The binder, a nanobody, covers a stretch of β-sheet and adjoining loops on Tubby C 2 from Clostridia, where charged side chains lie beside exposed aliphatic and aromatic ones. All structures and outcomes here are model predictions, plausible but untested by experiment.

Target sequence: MRYYIKSKLFKIKEDFWVKNNRGEEVYFIDKEFFSFGLQFRVIENNNVLYRVREKLLKFMPSYEIYDSNDNIIGYVKKQITFFRDNILVESNYGNFEIEGDIWHYRYRINHNGRTVAYIDKELLSFTDNYYVDIDYENNPFIIALVVIIDNIIDKKNNN

Starting nanobody: QVQLQESGGGLVQAGGSLRLSCAVSGITSSIGSAYWYRQAPGKQRELVAIITSRGTTLYADSAKGRFTISRDNTKNTVYLQMDNLKPEDTAVYYCNADVGGDEYWGQGTQVTVSS

Structure prediction before any mutation:
Amino acid sequence: MRYYIKSKLFKIKEDFWVKNNRGEEVYFIDKEFFSFGLQFRVIENNNVLYRVREKLLKFMPSYEIYDSNDNIIGYVKKQITFFRDNILVESNYGNFEIEGDIWHYRYRINHNGRTVAYIDKELLSFTDNYYVDIDYENNPFIIALVVIIDNIIDKKNNN
Amino acid sequence: QVQLQESGGGLVQAGGSLRLSCAVSGITSSIGSAYWYRQAPGKQRELVAIITSRGTTLYADSAKGRFTISRDNTKNTVYLQMDNLKPEDTAVYYCNADVGGDEYWGQGTQVTVSS
Repeated sequence: MRYYIKSKLFKIKEDFWVKNNRGEEVYFIDKEFFSFGLQFRVIENNNVLYRVREKLLKFMPSYEIYDSNDNIIGYVKKQITFFRDNILVESNYGNFEIEGDIWHYRYRINHNGRTVAYIDKELLSFTDNYYVDIDYENNPFIIALVVIIDNIIDKKNNN
Repeated sequence: QVQLQESGGGLVQAGGSLRLSCAVSGITSSIGSAYWYRQAPGKQRELVAIITSRGTTLYADSAKGRFTISRDNTKNTVYLQMDNLKPEDTAVYYCNADVGGDEYWGQGTQVTVSS
């Protein structure tokens, strides 16, 4: 399933909709910024499916993912290598690995040795959309991961 | 002033067990989320386990099935029970906790697992 996310590179505090390929609004991303960092919720039909909380560490930023019952279910960490940037996700669903050129919105999400999502921003505009092709059973969780990565990119652009 | 003090580290044979404690002192409010991290020589500090104020837990893959994080709010203490220890668990273990909207770190305790 392909979803579209409107990137607002200069305004990262705004709530936004994730749309399908028919232009229908599917997931609402409700963002809030605190002294501890970003928090956002992934919402479908007024139901909170996931809540993400950033944990600001001076040596390593990370993200905690909570389910609809407010149980902690996932943790996102950056893995630094000399030849590429990797982001690892440890969760109750298993591990996910983010691989590719995240800084240009061209990357994939891998799970159990296969690609479950592909992200690309091939449009040449500062306010252009990027798309997410998801091949996985839990689309809203993948959307949460993509929004986390978007926040990582936005933090680099604000430095 | 808030202080976190880890204890219970030491030398242990592979397959053995240790229980780490993190005593939180100098507080006027309850402990929020609490964490164990570890850092092996030449490696980045990594998460081991999380316990929330509500008691829900999350474990890193390296710890799942072997380690248990717990808390005793009456003693303001956070624990890490480490079972079936392996040489790759050798590291300095750090306690981290949210108290009163602020984040605090302990000094660390050395765990060494011999083969």

Each chain is numbered sequentially, not by an antibody scheme. Initially, the binder's CDR1 and CDR3 meet the target's charged Arg53, Lys55 and Glu64, CDR2 lies along target Asn71 to Tyr75, and framework residues cover target Leu57 and Phe59. Each mutant is made from, and compared with, the best design so far, called the parent.

## Mutant 1

Y35W+I50W is predicted to destabilize the complex. In the parent, CDR1 Tyr35 rests against target Lys55 and Glu64 and hydrogen-bonds to the latter, while CDR2 Ile50 touches target Glu64 and Ile72. The mutant cannot be placed reliably, but two tryptophans may crowd this shared site.

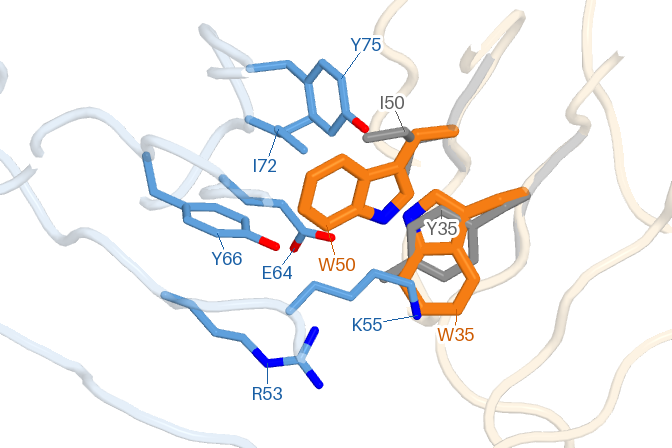
Y35W+I50W is overlaid on the parent's pose near target Lys55, Glu64 and Ile72, with old side chains gray, new ones orange and target residues blue. In every panel, a dashed line is a polar contact in that particular model; the description keeps to bonds found in a majority of the models.

## Mutant 2

Y35W+I50L is a poorer predicted binder, with no dependable pose. Leucine preserves the size and hydrophobicity of binder Ile50, so suspicion falls on losing the tyrosine hydroxyl that bonds to target Glu64, although neither mutation is tested alone.

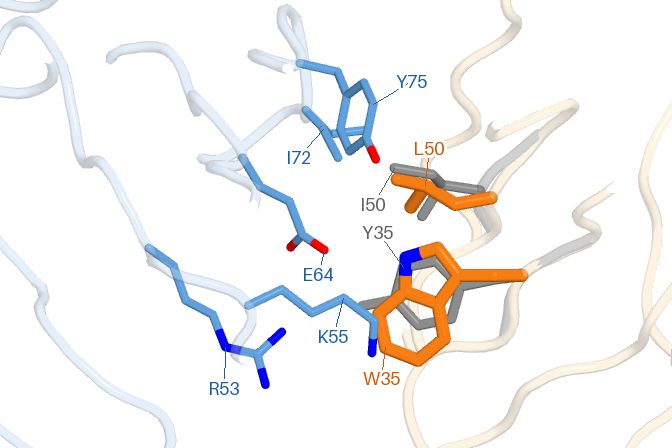
Y35W+I50L is superimposed on the parent's pose beside target Lys55, Glu64 and Ile72.

## Mutant 3

Y35L+E103D is predicted to be deleterious. Leucine cannot reproduce binder Tyr35's hydrogen bond, and aspartate shortens CDR3 Glu103, which forms a salt bridge with target Lys55. Either could matter, as the new contacts are uncertain.

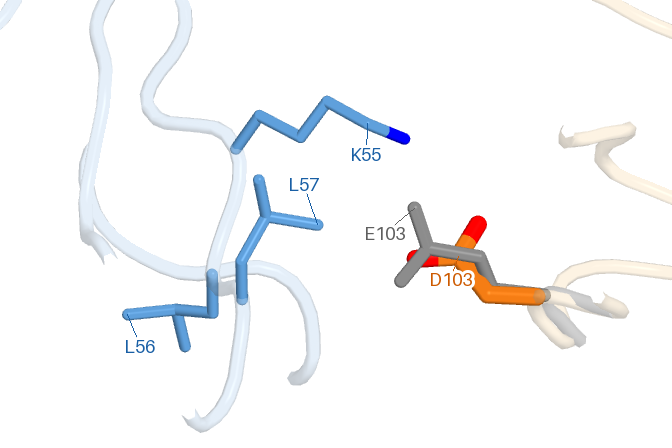
E103D is overlaid on the parent's pose near target Lys55 and Leu57.

## Mutant 4

Y35M+T52F gives a poorer predicted binder. Methionine removes the ring and hydroxyl facing target Lys55 and Glu64, and phenylalanine adds bulk where CDR2 Thr52 meets target Ile72. Without a reliable pose, lost bonding and crowding both remain possible causes.

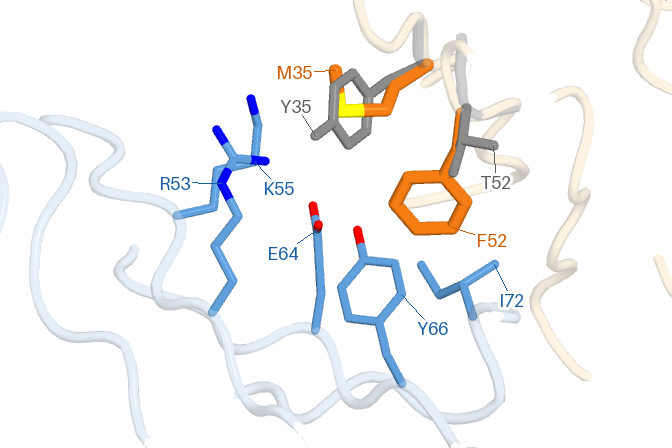
Y35M+T52F is set on the parent's pose with target Lys55, Glu64 and Ile72.

## Mutant 5

T52S+R54S is predicted to stabilize the complex and becomes the parent. In CDR2, Ser52 keeps the contact with target Ile72 and adds a hydrogen bond to the Asp70 backbone. Binder Arg54 only grazes target Asn69 and Asp70, whereas Ser54 hydrogen-bonds to Asn71. Further bonds join binder Ser33 to target Tyr66, and binder Thr56 to the target's Ile72 backbone. Together, the smaller side chains may let the loop settle closer.

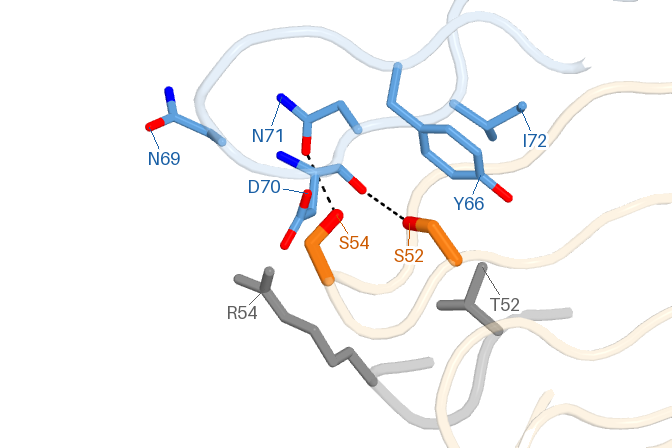
T52S+R54S is shown with target Asp70, Asn71 and Ile72.

## Mutant 6

T56A+D98Y is predicted to be strongly deleterious. The parent's Thr56 lies against target Asn71 and bonds to the Ile72 backbone, while its Asp98 pairs with target Arg53. Removing a hydroxyl and replacing a small acid with a ring could disturb both sites, though the resulting arrangement is unclear.

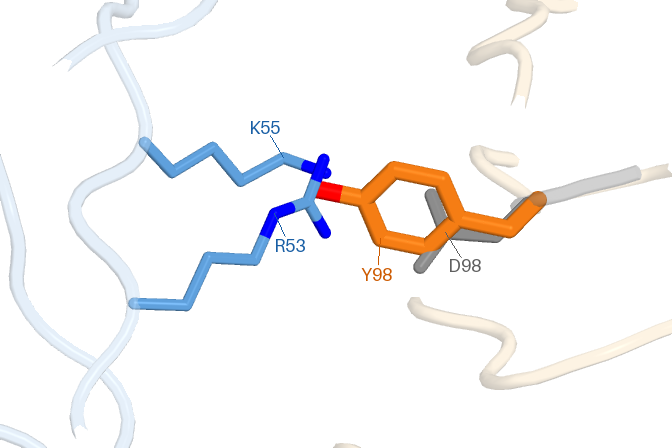
D98Y is overlaid on the parent's pose beside target Arg53 and Lys55.

## Mutant 7

S54Y+N96W is a far poorer predicted binder and has no trustworthy pose. The parent's Ser54 and CDR3 Asn96 hydrogen-bond to target Asn71 and Lys55, respectively. Large aromatic groups probably cannot preserve such close polar contacts.

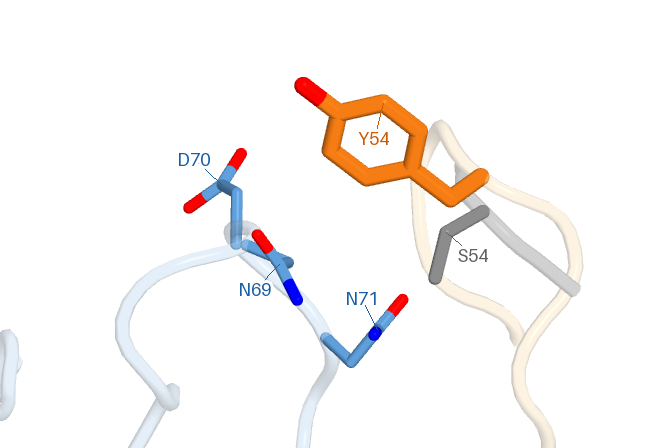
S54Y is shown near target Asn69, Asp70 and Asn71.

## Mutant 8

T56S+D98N is predicted to be beneficial, and both mutations are carried forward. Binder Ser56 retains threonine's contacts with target Asn71 and Ile72, but neutral Asn98 gives up the salt bridge and merely brushes target Arg53. Binder Arg45, Ile50 and Leu58 gain packing against target Phe59, Tyr75 and Ile73, respectively. Meanwhile, binder Ser33 loses its bond to Tyr66, and Ser52 its contacts with Asp70 and Ile72. The added packing may outweigh these losses, but neither mutation can be credited alone.

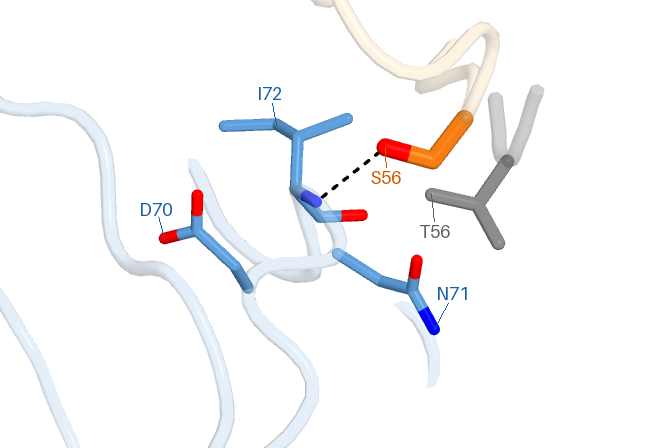
T56S appears beside target Asp70, Asn71 and Ile72.

## Mutant 9

S56R+T57S is predicted to destabilize the complex greatly. Binder Ser56 sits against target Asn71 and bonds to the Ile72 backbone, whereas binder Thr57 hardly reaches Ile72. A long, charged arginine at the closer position is the likelier problem, although the mutant's geometry is unresolved.

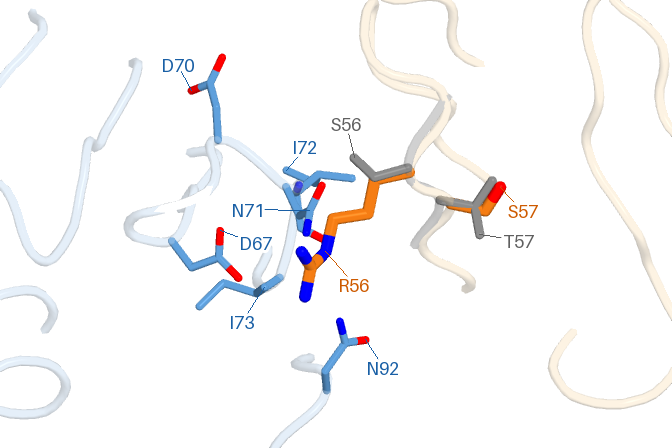
S56R+T57S is superimposed on the parent's pose near target Asn71, Ile72 and Ile73.

## Mutant 10

S33D+L58S yields a much poorer predicted binder that cannot be positioned confidently. CDR2 Leu58 covers target Ile72, Ile73, Gly74, Tyr75 and Ser91, a largely nonpolar patch that serine would probably leave exposed. CDR1 Ser33 only skims target Arg53 and Tyr66, but a new charge there may also contribute.

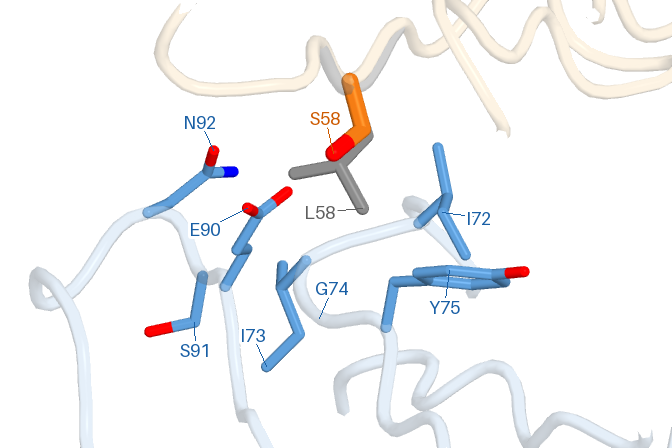
L58S is set on the parent's pose with target Ile72, Gly74, Tyr75 and Ser91.

## Mutant 11

I50N+G101Y is predicted to be highly deleterious. Binder Ile50 nestles against target Ile72 and Tyr75, hydrophobic partners that seem ill suited to asparagine. Tyrosine could also restrict CDR3 at Gly101, which scarcely meets target Phe36. No reliable pose separates these explanations.

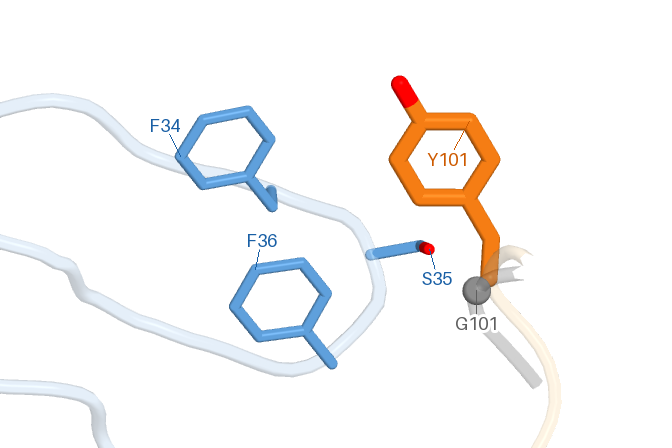
G101Y is overlaid on the parent's pose near target Phe34, Ser35 and Phe36.

## Mutant 12

S53P+E103D is a better predicted binder and replaces the parent. Binder Asp103 keeps glutamate's salt bridge to target Lys55, and neither serine nor proline at binder position 53 makes a lasting contact. Hydrogen bonds from binder Ser33 and Ser54 to target Tyr66 and Asn71 reappear, while binder Leu58 loses touch with Ile73. Proline may stiffen CDR2 favorably, though its effect is not isolated. The tolerance of Asp103 here suggests that Y35L is the liability in mutant 3.

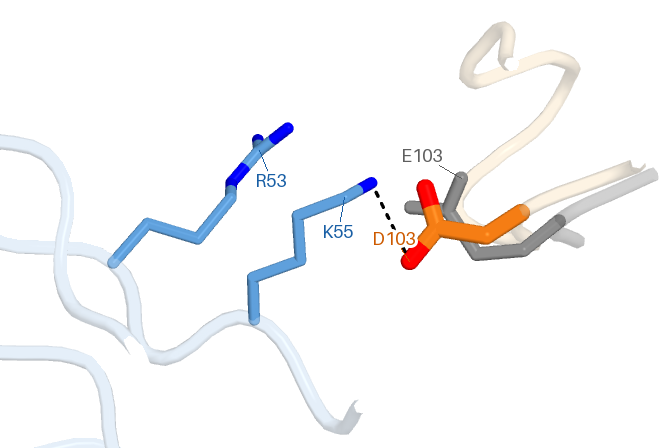
E103D is shown with target Arg53 and Lys55.

## Mutant 13

I50W+S56T is predicted to destabilize the complex severely, and its pose is uncertain. In an earlier parent, binder Thr56 makes the same contacts with target Asn71 and Ile72 as serine does. Tryptophan is therefore the stronger suspect, probably being too large for Ile50's place against target Ile72 and Tyr75.

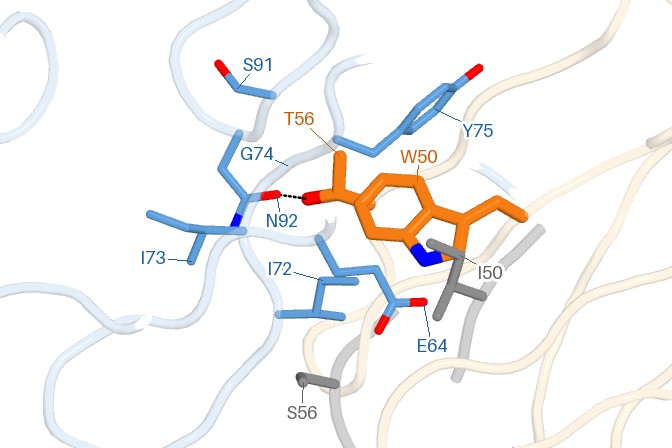
I50W+S56T appears with target Glu64, Ile72 and Tyr75.

## Mutant 14

G100N+G101K is predicted to be neutral, so the parent is retained. In CDR3, neither glycine contacts the target consistently, and nor does the new Asn100. Lys101 reaches target Phe36, but this peripheral packing apparently adds little.

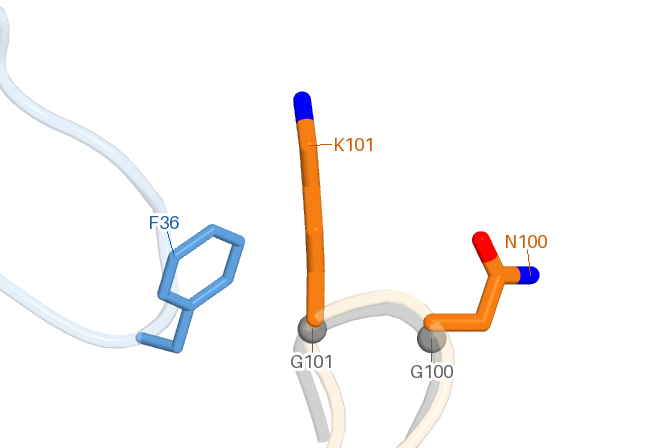
G100N+G101K is shown near target Phe36.

## Mutant 15

T28S+G100N leaves predicted binding essentially unchanged and is not kept. Binder positions 28 in CDR1 and 100 in CDR3 make no persistent target contact before or after mutation, which probably explains their tolerance.

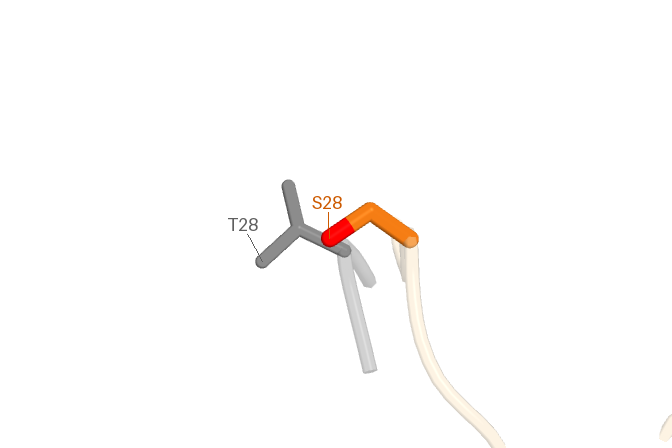
T28S is shown with no target residue near enough to draw.

## Mutant 16

S54L+N96A is a far poorer predicted binder. Both mutations remove polar groups, those that hydrogen-bond to target Asn71 and Lys55 in the parent. The new contacts cannot be assigned, but the parallel with mutant 7 suggests that at least one of these bonds matters.

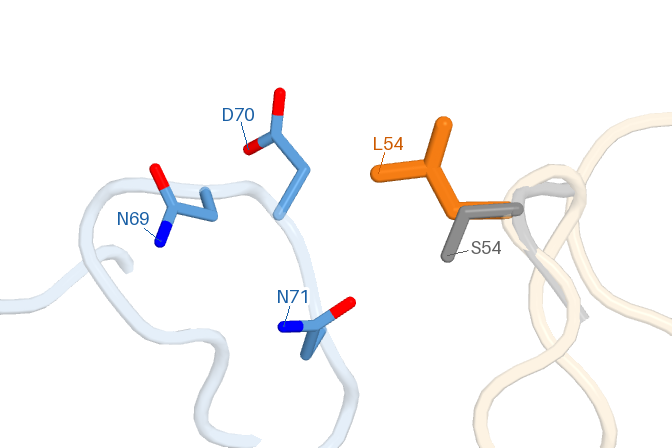
S54L is superimposed on the parent's pose beside target Asn69, Asp70 and Asn71.

## The final design and what the target favors

The best design is mutant 12, carrying T52S+S53P+R54S+T56S+D98N+E103D. It is a far better predicted binder than the starting nanobody, although its interface is modelled with only moderate confidence.

Final nanobody: QVQLQESGGGLVQAGGSLRLSCAVSGITSSIGSAYWYRQAPGKQRELVAIISPSGSTLYADSAKGRFTISRDNTKNTVYLQMDNLKPEDTAVYYCNANVGGDDYWGQGTQVTVSS

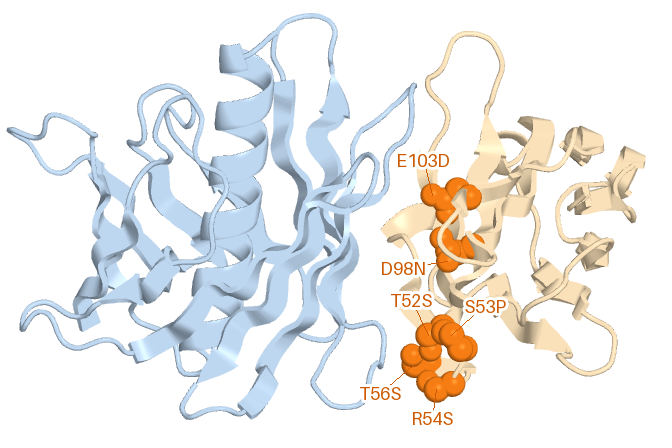
The whole final complex has the target in pale blue, the binder in pale orange and the side chains that differ from the start as orange spheres.

Around target Lys55 and Glu64, the predictions favor a binder with tyrosine at 35 for packing and hydrogen bonding, a compact amide at 96 and an acid at 103. A salt bridge from position 98 to target Arg53 appears dispensable. The hydrophobic patch at target Ile72 and Tyr75 suits the binder's medium-sized aliphatic Leu47, Ile50 and Leu58, while binder Tyr37, Arg45 and Trp105, never varied here, cover the loop bearing target Leu57 and Phe59.

Along target Asn71 and Ile72, the predictions favor small hydroxyl-bearing residues in CDR2, with serines at 52, 54 and 56 accompanying proline at 53. They disfavor replacing binder Tyr35 or Asn96, putting bulky residues at 50, 52, 54 or 56, and making 50 or 58 polar. The changes tried at 28, 100 and 101 offer no predicted gain. Because every mutant carries a pair of mutations, these preferences for individual positions remain inferences.